# Swaps in a nanobody directed at ribosomal protein uS10

The target was small ribosomal subunit protein uS10 from Verrucomicrobiota incertae sedis.

Target sequence: MENSNLSKLKNKIRIILRSYHYKNIIEAVNNIMSIAFKTGSVFKGPVPLPVIKKKFAVNRSPHSDKESMDIFEIRIYKRLLDIIQPSPSTVDELKKLNLSSGVDINIII

Starting nanobody (numbered sequentially, not by an antibody scheme): EVQLVESGGGLVQAGESLRLSCAASGSLSKFQVYGWYRQPPGKQREGVAAILLLGKLEYAESVKGRFAISKANAKNTVYLQMNSLRPEDTAVYYCKVSKGSQVYWGQGTQVTVSS

Predicted starting complex, target first:
Amino acid sequence: MENSNLSKLKNKIRIILRSYHYKNIIEAVNNIMSIAFKTGSVFKGPVPLPVIKKKFAVNRSPHSDKESMDIFEIRIYKRLLDIIQPSPSTVDELKKLNLSSGVDINIII
Amino acid sequence: EVQLVESGGGLVQAGESLRLSCAASGSLSKFQVYGWYRQPPGKQREGVAAILLLGKLEYAESVKGRFAISKANAKNTVYLQMNSLRPEDTAVYYCKVSKGSQVYWGQGTQVTVSS
């Protein structure tokens, strides 16, 4: 039972958002801030965390130009948001939250 | 450290307008989120208006079309224009600004709307 971790809670909810899409993560952050705003909870952030970049190479032509390679880069945007002393209504509204597709949310208590 | 001082509150008649000001002791442009909250008598604090990321505006449903939030970075001031005031708008109004983990609140200004 994880109750011992809950008993040590500092009365905050930490939310980490990740997405490949900058616009989608900004919209998700705004949606969460709107919920905290409407329910009277104090929030901190959003903190832009370092962008994660992944690179990989793909051959352009498997039969005639195998020395020619394309380098692809994908970027993972991350944001941190803390909700301080969340009210029960804040928690309830967060449970109802529908985020844009392609936004990953991790809630740490 | 930033201090916020609200002003512009007072007693007004229903239908009149007020403009609240929230003066910051430092540069306002460095913050990410700007907002006005209110606490009506005997009720919990509620959000009124906010400027969120990329300038996205958020309003409580009860004030849409009547209230407008804005800021003037050159004056380090956040404003709340309140038009067509109603008795139910009576509350203490608080300014809030934030950047990252830093959150600052004003002391509040009383707005009273009589019928």
């Amino acid at each position: 039972m994880e109750n011992s971790n809950l008993s040590k809670l500092k009365n905050k909810i930490r939310i980490i958002l990740r997405s490949y899409h900058y616009k989608n993560i900004i919209e998700a952050v705004n949606n969460i801030m709107s919920i905290a705003f409407k329910t009277g909870s104090v929030f901190k952030g959003p903190v832009p965390l370092p962008v994660i970049k992944k690179k990989f190479a793909v051959n352009r032509s498997p039969h005639s130009d195998k020395e020619s390679m394309d380098i692809f880069e994908i970027r993972i945007y991350k944001r941190l948001l803390d909700i301080i002393q969340p009210s029960p209504s804040t928690v309830d509204e967060l449970k109802k939250l529908n985020l844009s597709s392609g936004v990953d949310i991790n809630i740490i208590i | 450290e930033v201090q916020l001082v609200e002003s512009g509150g007072g007693l007004v008649q229903a239908g009149e307008s007020l403009r609240l000001s929230c003066a910051a002791s430092g540069s306002l442009s460095k913050f990410q989120v700007y907002g006005w909250y209110r606490q009506p008598p005997g009720k919990q604090r509620e959000g009124v208006a906010a400027i969120l990321l990329l300038g996205k505006l958020e309003y409580a449903e009860s004030v849409k079309g009547r209230f407008a939030i804005s800021k003037a970075n050159a004056k380090n001031t956040v404003y709340l224009q309140m038009n067509s005031l109603r008795p139910e708008d009576t509350a203490v109004y608080y300014c809030k600004v934030s950047k990252g983990s830093q959150v600052y609140w004003g002391q509040g200004t009383q707005v009273t709307v009589s019928s």

All structures and binding outcomes described here were computed, not measured.

## Trial 1: Leu54Glu

Predicted binding of the Leu54Glu variant showed a gain over the starting design, making it the running best. In CDR2, leucine had rested against target Ile26. Glutamate kept that contact and added a hydrogen bond to target Tyr22, probably because it combines a nonpolar stem with a polar tip.

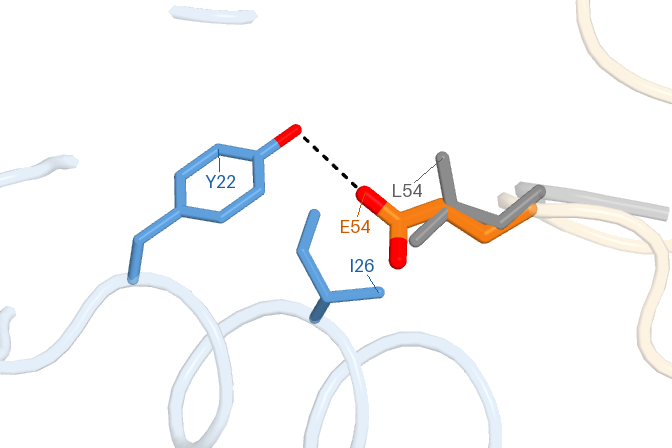
Leu54Glu, with the old side chain in gray, the new one in orange, and target Tyr22 and Ile26 in blue. Only one of the repeated predictions is pictured each time, with dashes for its possible hydrogen bonds; the text counts only contacts that most of the models share.

## Trial 2: Leu53Pro

Following Leu53Pro, predicted binding was sharply reduced. Binder Leu53 had nestled among target Ile26, Val29, Met33 and Pro46, its backbone hydrogen-bonded to Asn30. Proline retained only Met33, and neighboring binder Glu54 lost target Ile26. The short, rigid ring probably compromised both reach and backbone geometry, and leucine was kept.

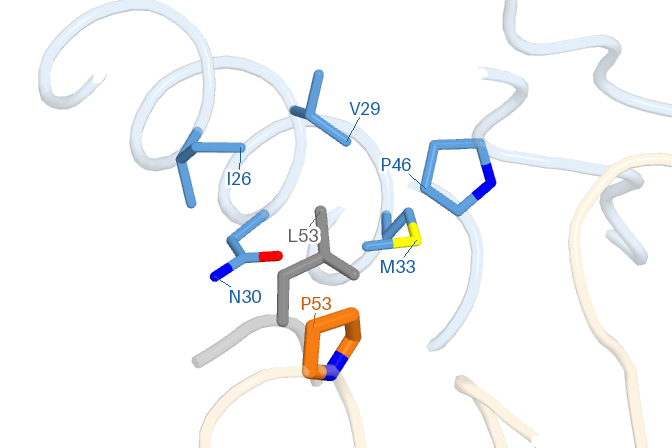
Leu53Pro beside target Ile26, Val29, Asn30, Met33 and Pro46.

## Trial 3: Gln32Trp

Judged against the running best, the Gln32Trp variant's modelled hold was neither firmer nor looser. This CDR1 swap exchanged a hydrogen bond to the backbone of target Pro46 for packing against Pro48. The trade appeared roughly even and was not adopted.

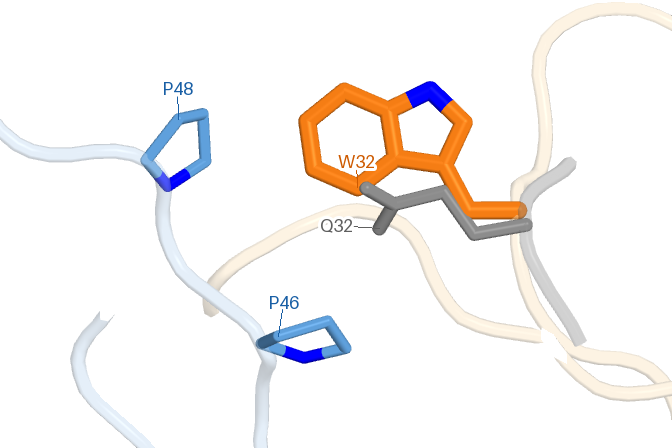
Gln32Trp beside target Pro46 and Pro48.

## Trial 4: Val33Trp + Glu54Ile + Glu58Asp

The Val33Trp + Glu54Ile + Glu58Asp variant was predicted to bind about as well as the running best, which stayed unchanged. Binder Trp33 extended its contact from target Met33 to Phe37 and Phe43, but Ile54 gave up the bond to target Tyr22. Binder Asp58 kept the hydrogen bond to target Ser34 and the salt bridge to Lys38 while losing glutamate's packing. Gains and losses may have cancelled.

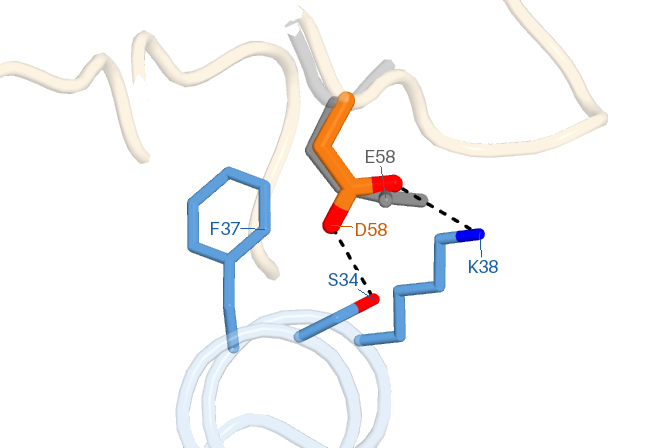
Glu58Asp beside target Ser34, Phe37 and Lys38.

## Trial 5: Ala50Phe + Leu53Met + Gly100Tyr

For Ala50Phe + Leu53Met + Gly100Tyr, computed affinity was lower than for the running best. Binder Phe50 met target Phe37, as alanine had, and Tyr100 in CDR3 added contact with target Val47 and Pro48. Binder Met53, however, lost target Val29 and Met33. Poorer filling of that hydrophobic patch may have outweighed the additions.

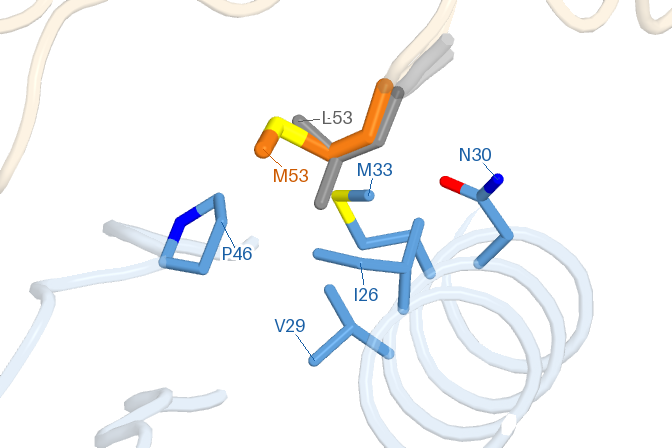
Leu53Met beside target Ile26, Val29, Asn30, Met33 and Pro46.

## Trial 6: Leu52Ile + Leu53Phe + Lys56Asn

Modelled binding of Leu52Ile + Leu53Phe + Lys56Asn showed a large loss relative to the running best. The original CDR2 residues had lined a target helix: Leu52 against target Met33 and Ser34, Leu53 in its hydrophobic patch, and Lys56 at target Asn30 and Asn31. The variant could not be placed reliably, leaving its contacts unknown.

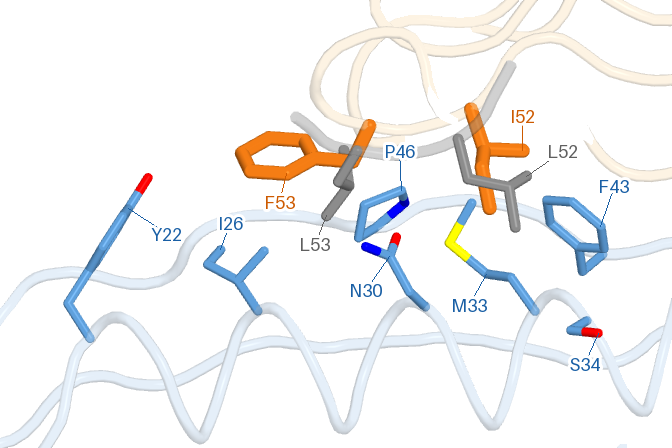
Leu52Ile and Leu53Phe with target residues including Ile26, Asn30, Met33 and Ser34.

## Trial 7: Leu52Glu + Leu53Ile + Glu54Asp + Ser101Asn

Following Leu52Glu + Leu53Ile + Glu54Asp + Ser101Asn, expected binding fell far below the running best. No dependable arrangement of the complex emerged. Binder Ser101 had only grazed target Lys44 and Gly45, so disruption of the closely engaged CDR2 residues seemed the likelier cause.

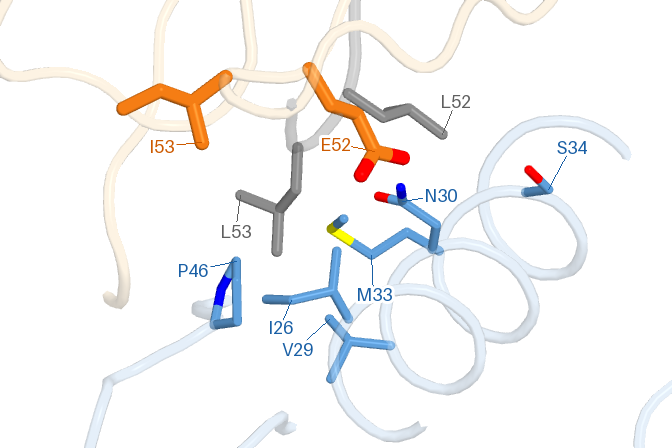
Leu52Glu and Leu53Ile laid onto the earlier design's pose, near target Ile26, Val29, Met33 and Ser34.

## Trial 8: Leu52Glu + Lys56Arg + Glu58Met + Ser101Gly

Compared with the running best, the predicted hold of Leu52Glu + Lys56Arg + Glu58Met + Ser101Gly was much looser. The nanobody sat differently, with its residues 52, 56 and 58 all against target Phe43. Their former polar links to target Asn31, Ser34 and Lys38 were gone, suggesting that the altered loop no longer suited its original site.

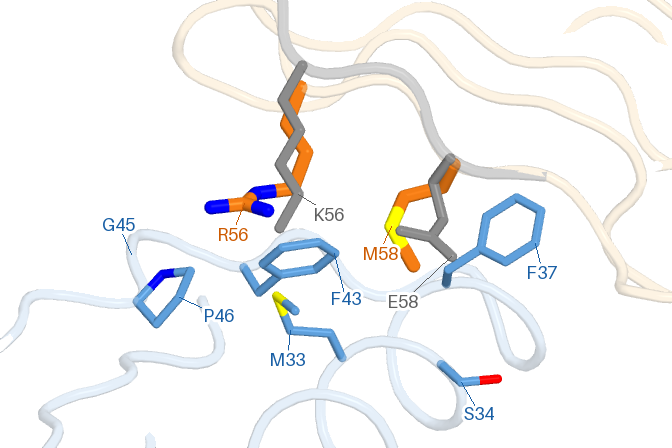
Lys56Arg and Glu58Met, with the old binder laid onto the new pose, near target Met33, Phe37 and Phe43.

## Trial 9: Ala50Gln + Glu54Asp + Gly100Tyr

The Ala50Gln + Glu54Asp + Gly100Tyr variant was a weaker predicted binder than the running best. Binder Gln50 still met target Phe37, and Tyr100 again reached target Val47 and Pro48. Binder Asp54 lost the bond to target Tyr22 and scarcely reached Ile26. Aspartate was plausibly too short, although its effect was not isolated.

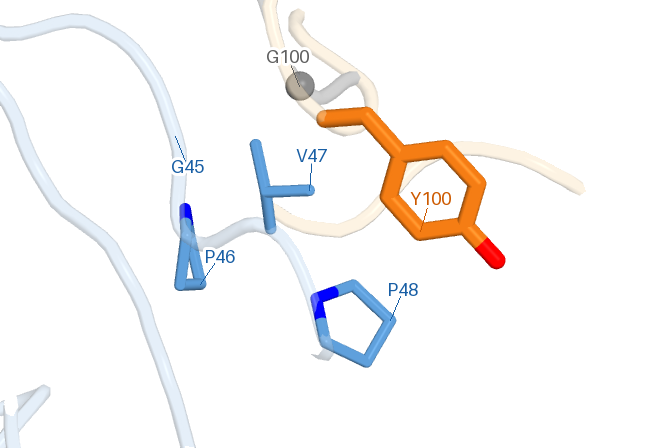
Gly100Tyr beside target Gly45, Pro46, Val47 and Pro48.

## Trial 10: Gln32Thr + Glu58Thr + Ser101Thr

For Gln32Thr + Glu58Thr + Ser101Thr, computed affinity was higher, and these swaps joined Leu54Glu in the running best. Binder Thr58 kept the bond to target Ser34 and contact with Phe37 but lost the Lys38 salt bridge. Binder Thr32 dropped the bond to target Pro46, and Thr101 merely brushed target Val47. These contacts did not explain the gain.

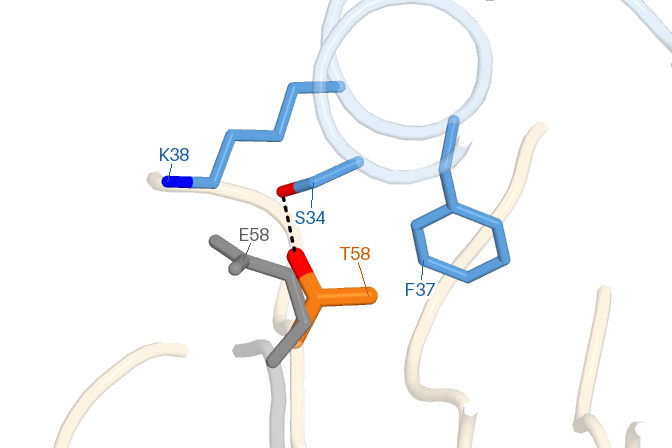
Glu58Thr beside target Ser34, Phe37 and Lys38.

## Trial 11: Lys30Gly + Tyr34Leu + Thr58Asp + Ser98Glu

Predicted binding of Lys30Gly + Tyr34Leu + Thr58Asp + Ser98Glu showed a loss relative to the new running best. Binder Asp58 restored the salt bridge to target Lys38 but left Phe37, while binder Glu98 gained target Phe43 and a bond to the Gly45 backbone. Binder positions 30 and 34 had no lasting target contact before or after. The mostly added contacts left the loss unexplained, though an altered CDR1 shape was one possibility.

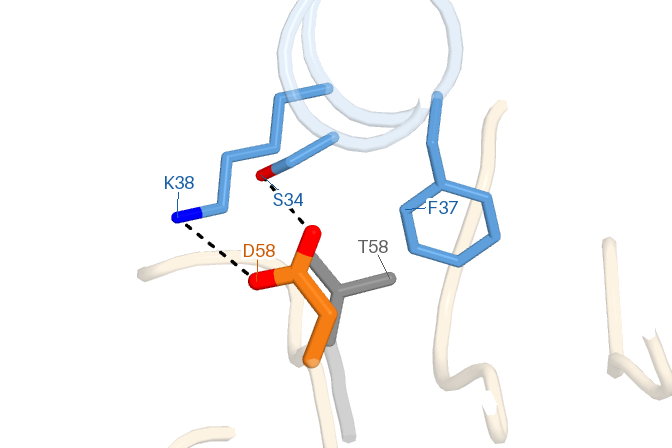
Thr58Asp beside target Ser34, Phe37 and Lys38.

## Trial 12: Ala50Val + Leu52His + Lys56Glu

Following Ala50Val + Leu52His + Lys56Glu, modelled binding was greatly reduced. In the running best, Ala50 had touched target Phe37, Leu52 had lain along target Asn30, Met33 and Ser34, and Lys56 had bonded to target Asn31. Changed shape and reversed charge may have spoiled this fit, but the variant's placement was too uncertain to tell.

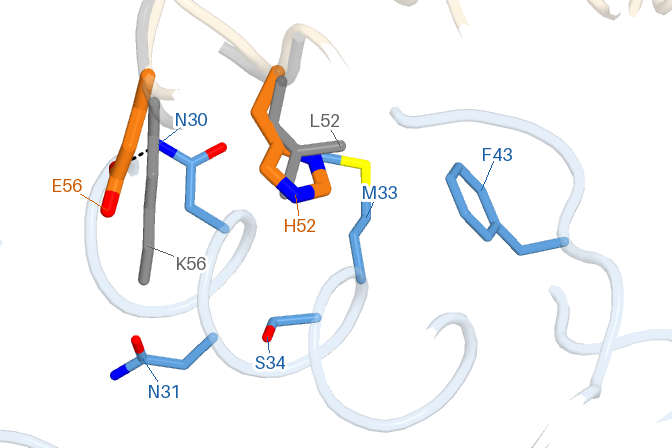
Leu52His and Lys56Glu with target Asn30, Asn31, Met33, Ser34 and Phe43.

## Trial 13: Phe31Met + Thr32Ser + Ser98Asn + Val103Gln

Judged against the running best, the predicted hold of Phe31Met + Thr32Ser + Ser98Asn + Val103Gln was firmer, and all four swaps were carried forward. The old residues had made little or no contact. Binder Asn98 now hydrogen-bonded to the backbone of target Phe43 and Gly45, and binder Ser32 bonded to the backbone of target Gly45 and touched Pro46. Binder Gln103 and framework Trp105 met target Lys44 and Val42, respectively, while binder Met31 remained unengaged. Neutral polar side chains probably suited the accessible backbone of this strand and loop, though no single swap could be credited.

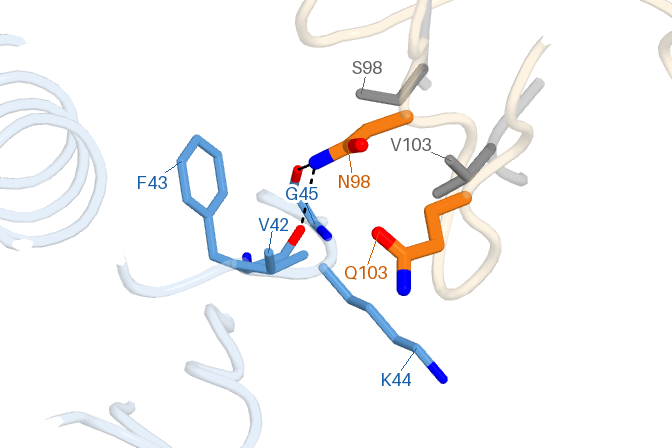
Ser98Asn and Val103Gln beside target Val42, Phe43, Lys44 and Gly45.

## Trial 14: Leu52Glu + Tyr59Trp + Gln103Ile

Set against the running best, Leu52Glu + Tyr59Trp + Gln103Ile was a weaker predicted binder. Its Glu52 formed hydrogen bonds to target Ser34 but lost Asn30, while its Trp59 stayed peripheral and Ile103 still met target Lys44. Binder Ser32, Thr58 and Lys96 all lost their hydrogen bonds to the target, suggesting that the new bonds came at a wider cost.

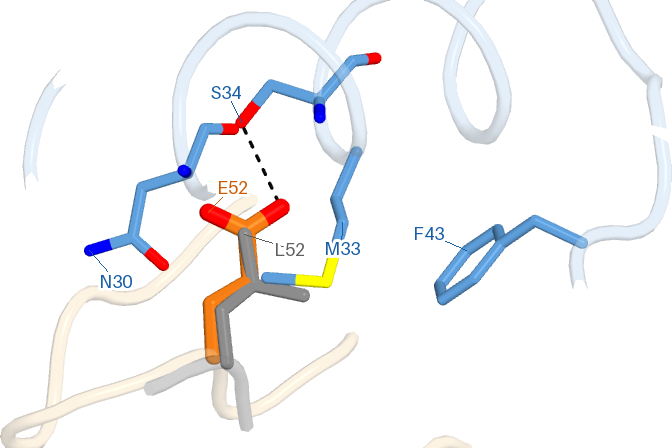
Leu52Glu beside target Asn30, Met33, Ser34 and Phe43.

## Trial 15: Tyr59Arg + Lys96Thr + Asn98Asp

For Tyr59Arg + Lys96Thr + Asn98Asp, expected affinity was lower than for the running best. Binder Arg59 remained marginal. Binder positions 96 and 98 lost their bonds to the target backbone around Phe43 and Gly45, although binder Gln103 gained one to target Phe43. Threonine was probably too short, and charged aspartate, unlike asparagine, cannot donate a side-chain hydrogen bond to a carbonyl.

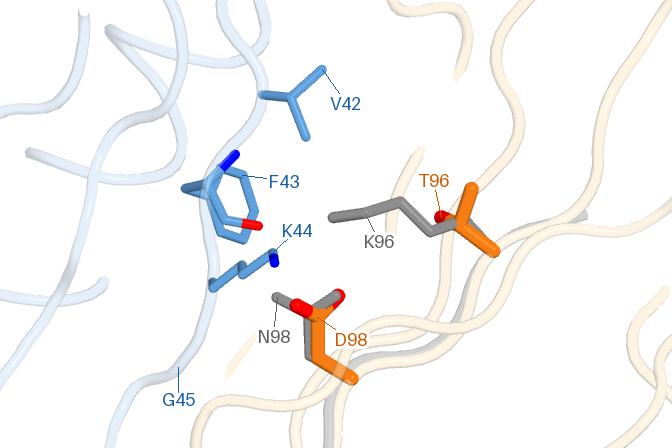
Lys96Thr and Asn98Asp beside target Val42, Phe43, Lys44 and Gly45.

## Trial 16: Leu52Ile + Leu53Phe + Lys96Arg + Thr101Ile

Computed binding of Leu52Ile + Leu53Phe + Lys96Arg + Thr101Ile showed a large loss relative to the running best. Binder Arg96 and Ile101 preserved the earlier contacts, whereas Ile52 lost target Ser34. Binder Phe53 kept only target Ile26, forfeiting Val29, Met33, Pro46 and the bond to Asn30. The aromatic ring probably fitted poorly where leucine had sat.

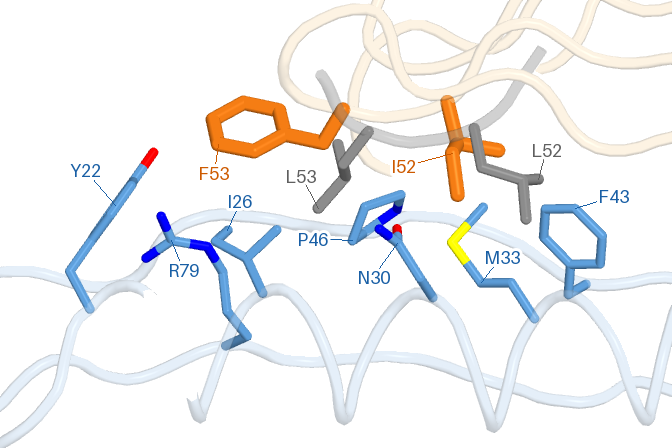
Leu52Ile and Leu53Phe with target residues including Ile26, Asn30, Met33 and Pro46.

## Final design and the target's preferences

The best design came from trial 13 and was predicted to bind far better than the start, with a confidently modelled interface. It carried Phe31Met + Gln32Ser + Leu54Glu + Glu58Thr + Ser98Asn + Ser101Thr + Val103Gln.

Final sequence: EVQLVESGGGLVQAGESLRLSCAASGSLSKMSVYGWYRQPPGKQREGVAAILLEGKLTYAESVKGRFAISKANAKNTVYLQMNSLRPEDTAVYYCKVNKGTQQYWGQGTQVTVSS

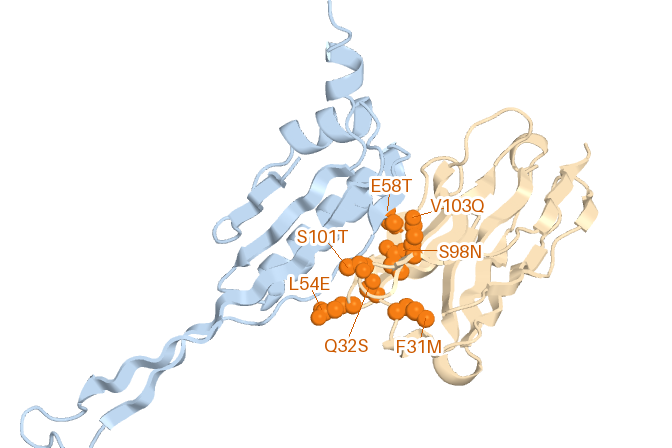
The final complex, with the target in pale blue, the binder in pale orange, and side chains that differ from the start as orange spheres.

Along the target helix, the predictions favored leucines at binder positions 52 and 53. Every variant replacing either fared worse, although only Leu53Pro was tested alone. Binder Glu54, long enough to reach target Tyr22, gave the only gain traceable to one swap. Binder Val33, Tyr37, Ala50, Lys56 and Thr58 completed this face, and a salt bridge to target Lys38 was dispensable.

Along target Val42 to Pro46, the predictions favored side chains able to donate hydrogen bonds to backbone, as in binder Ser32, Lys96 and Asn98, alongside the backbone bond of Gly100 and packing by Gln103 and Trp105. They disfavored combinations that removed the CDR3 donors, enlarged binder position 50 or replaced Lys56. Extra contacts elsewhere never made up for replacing a leucine at 52 or 53.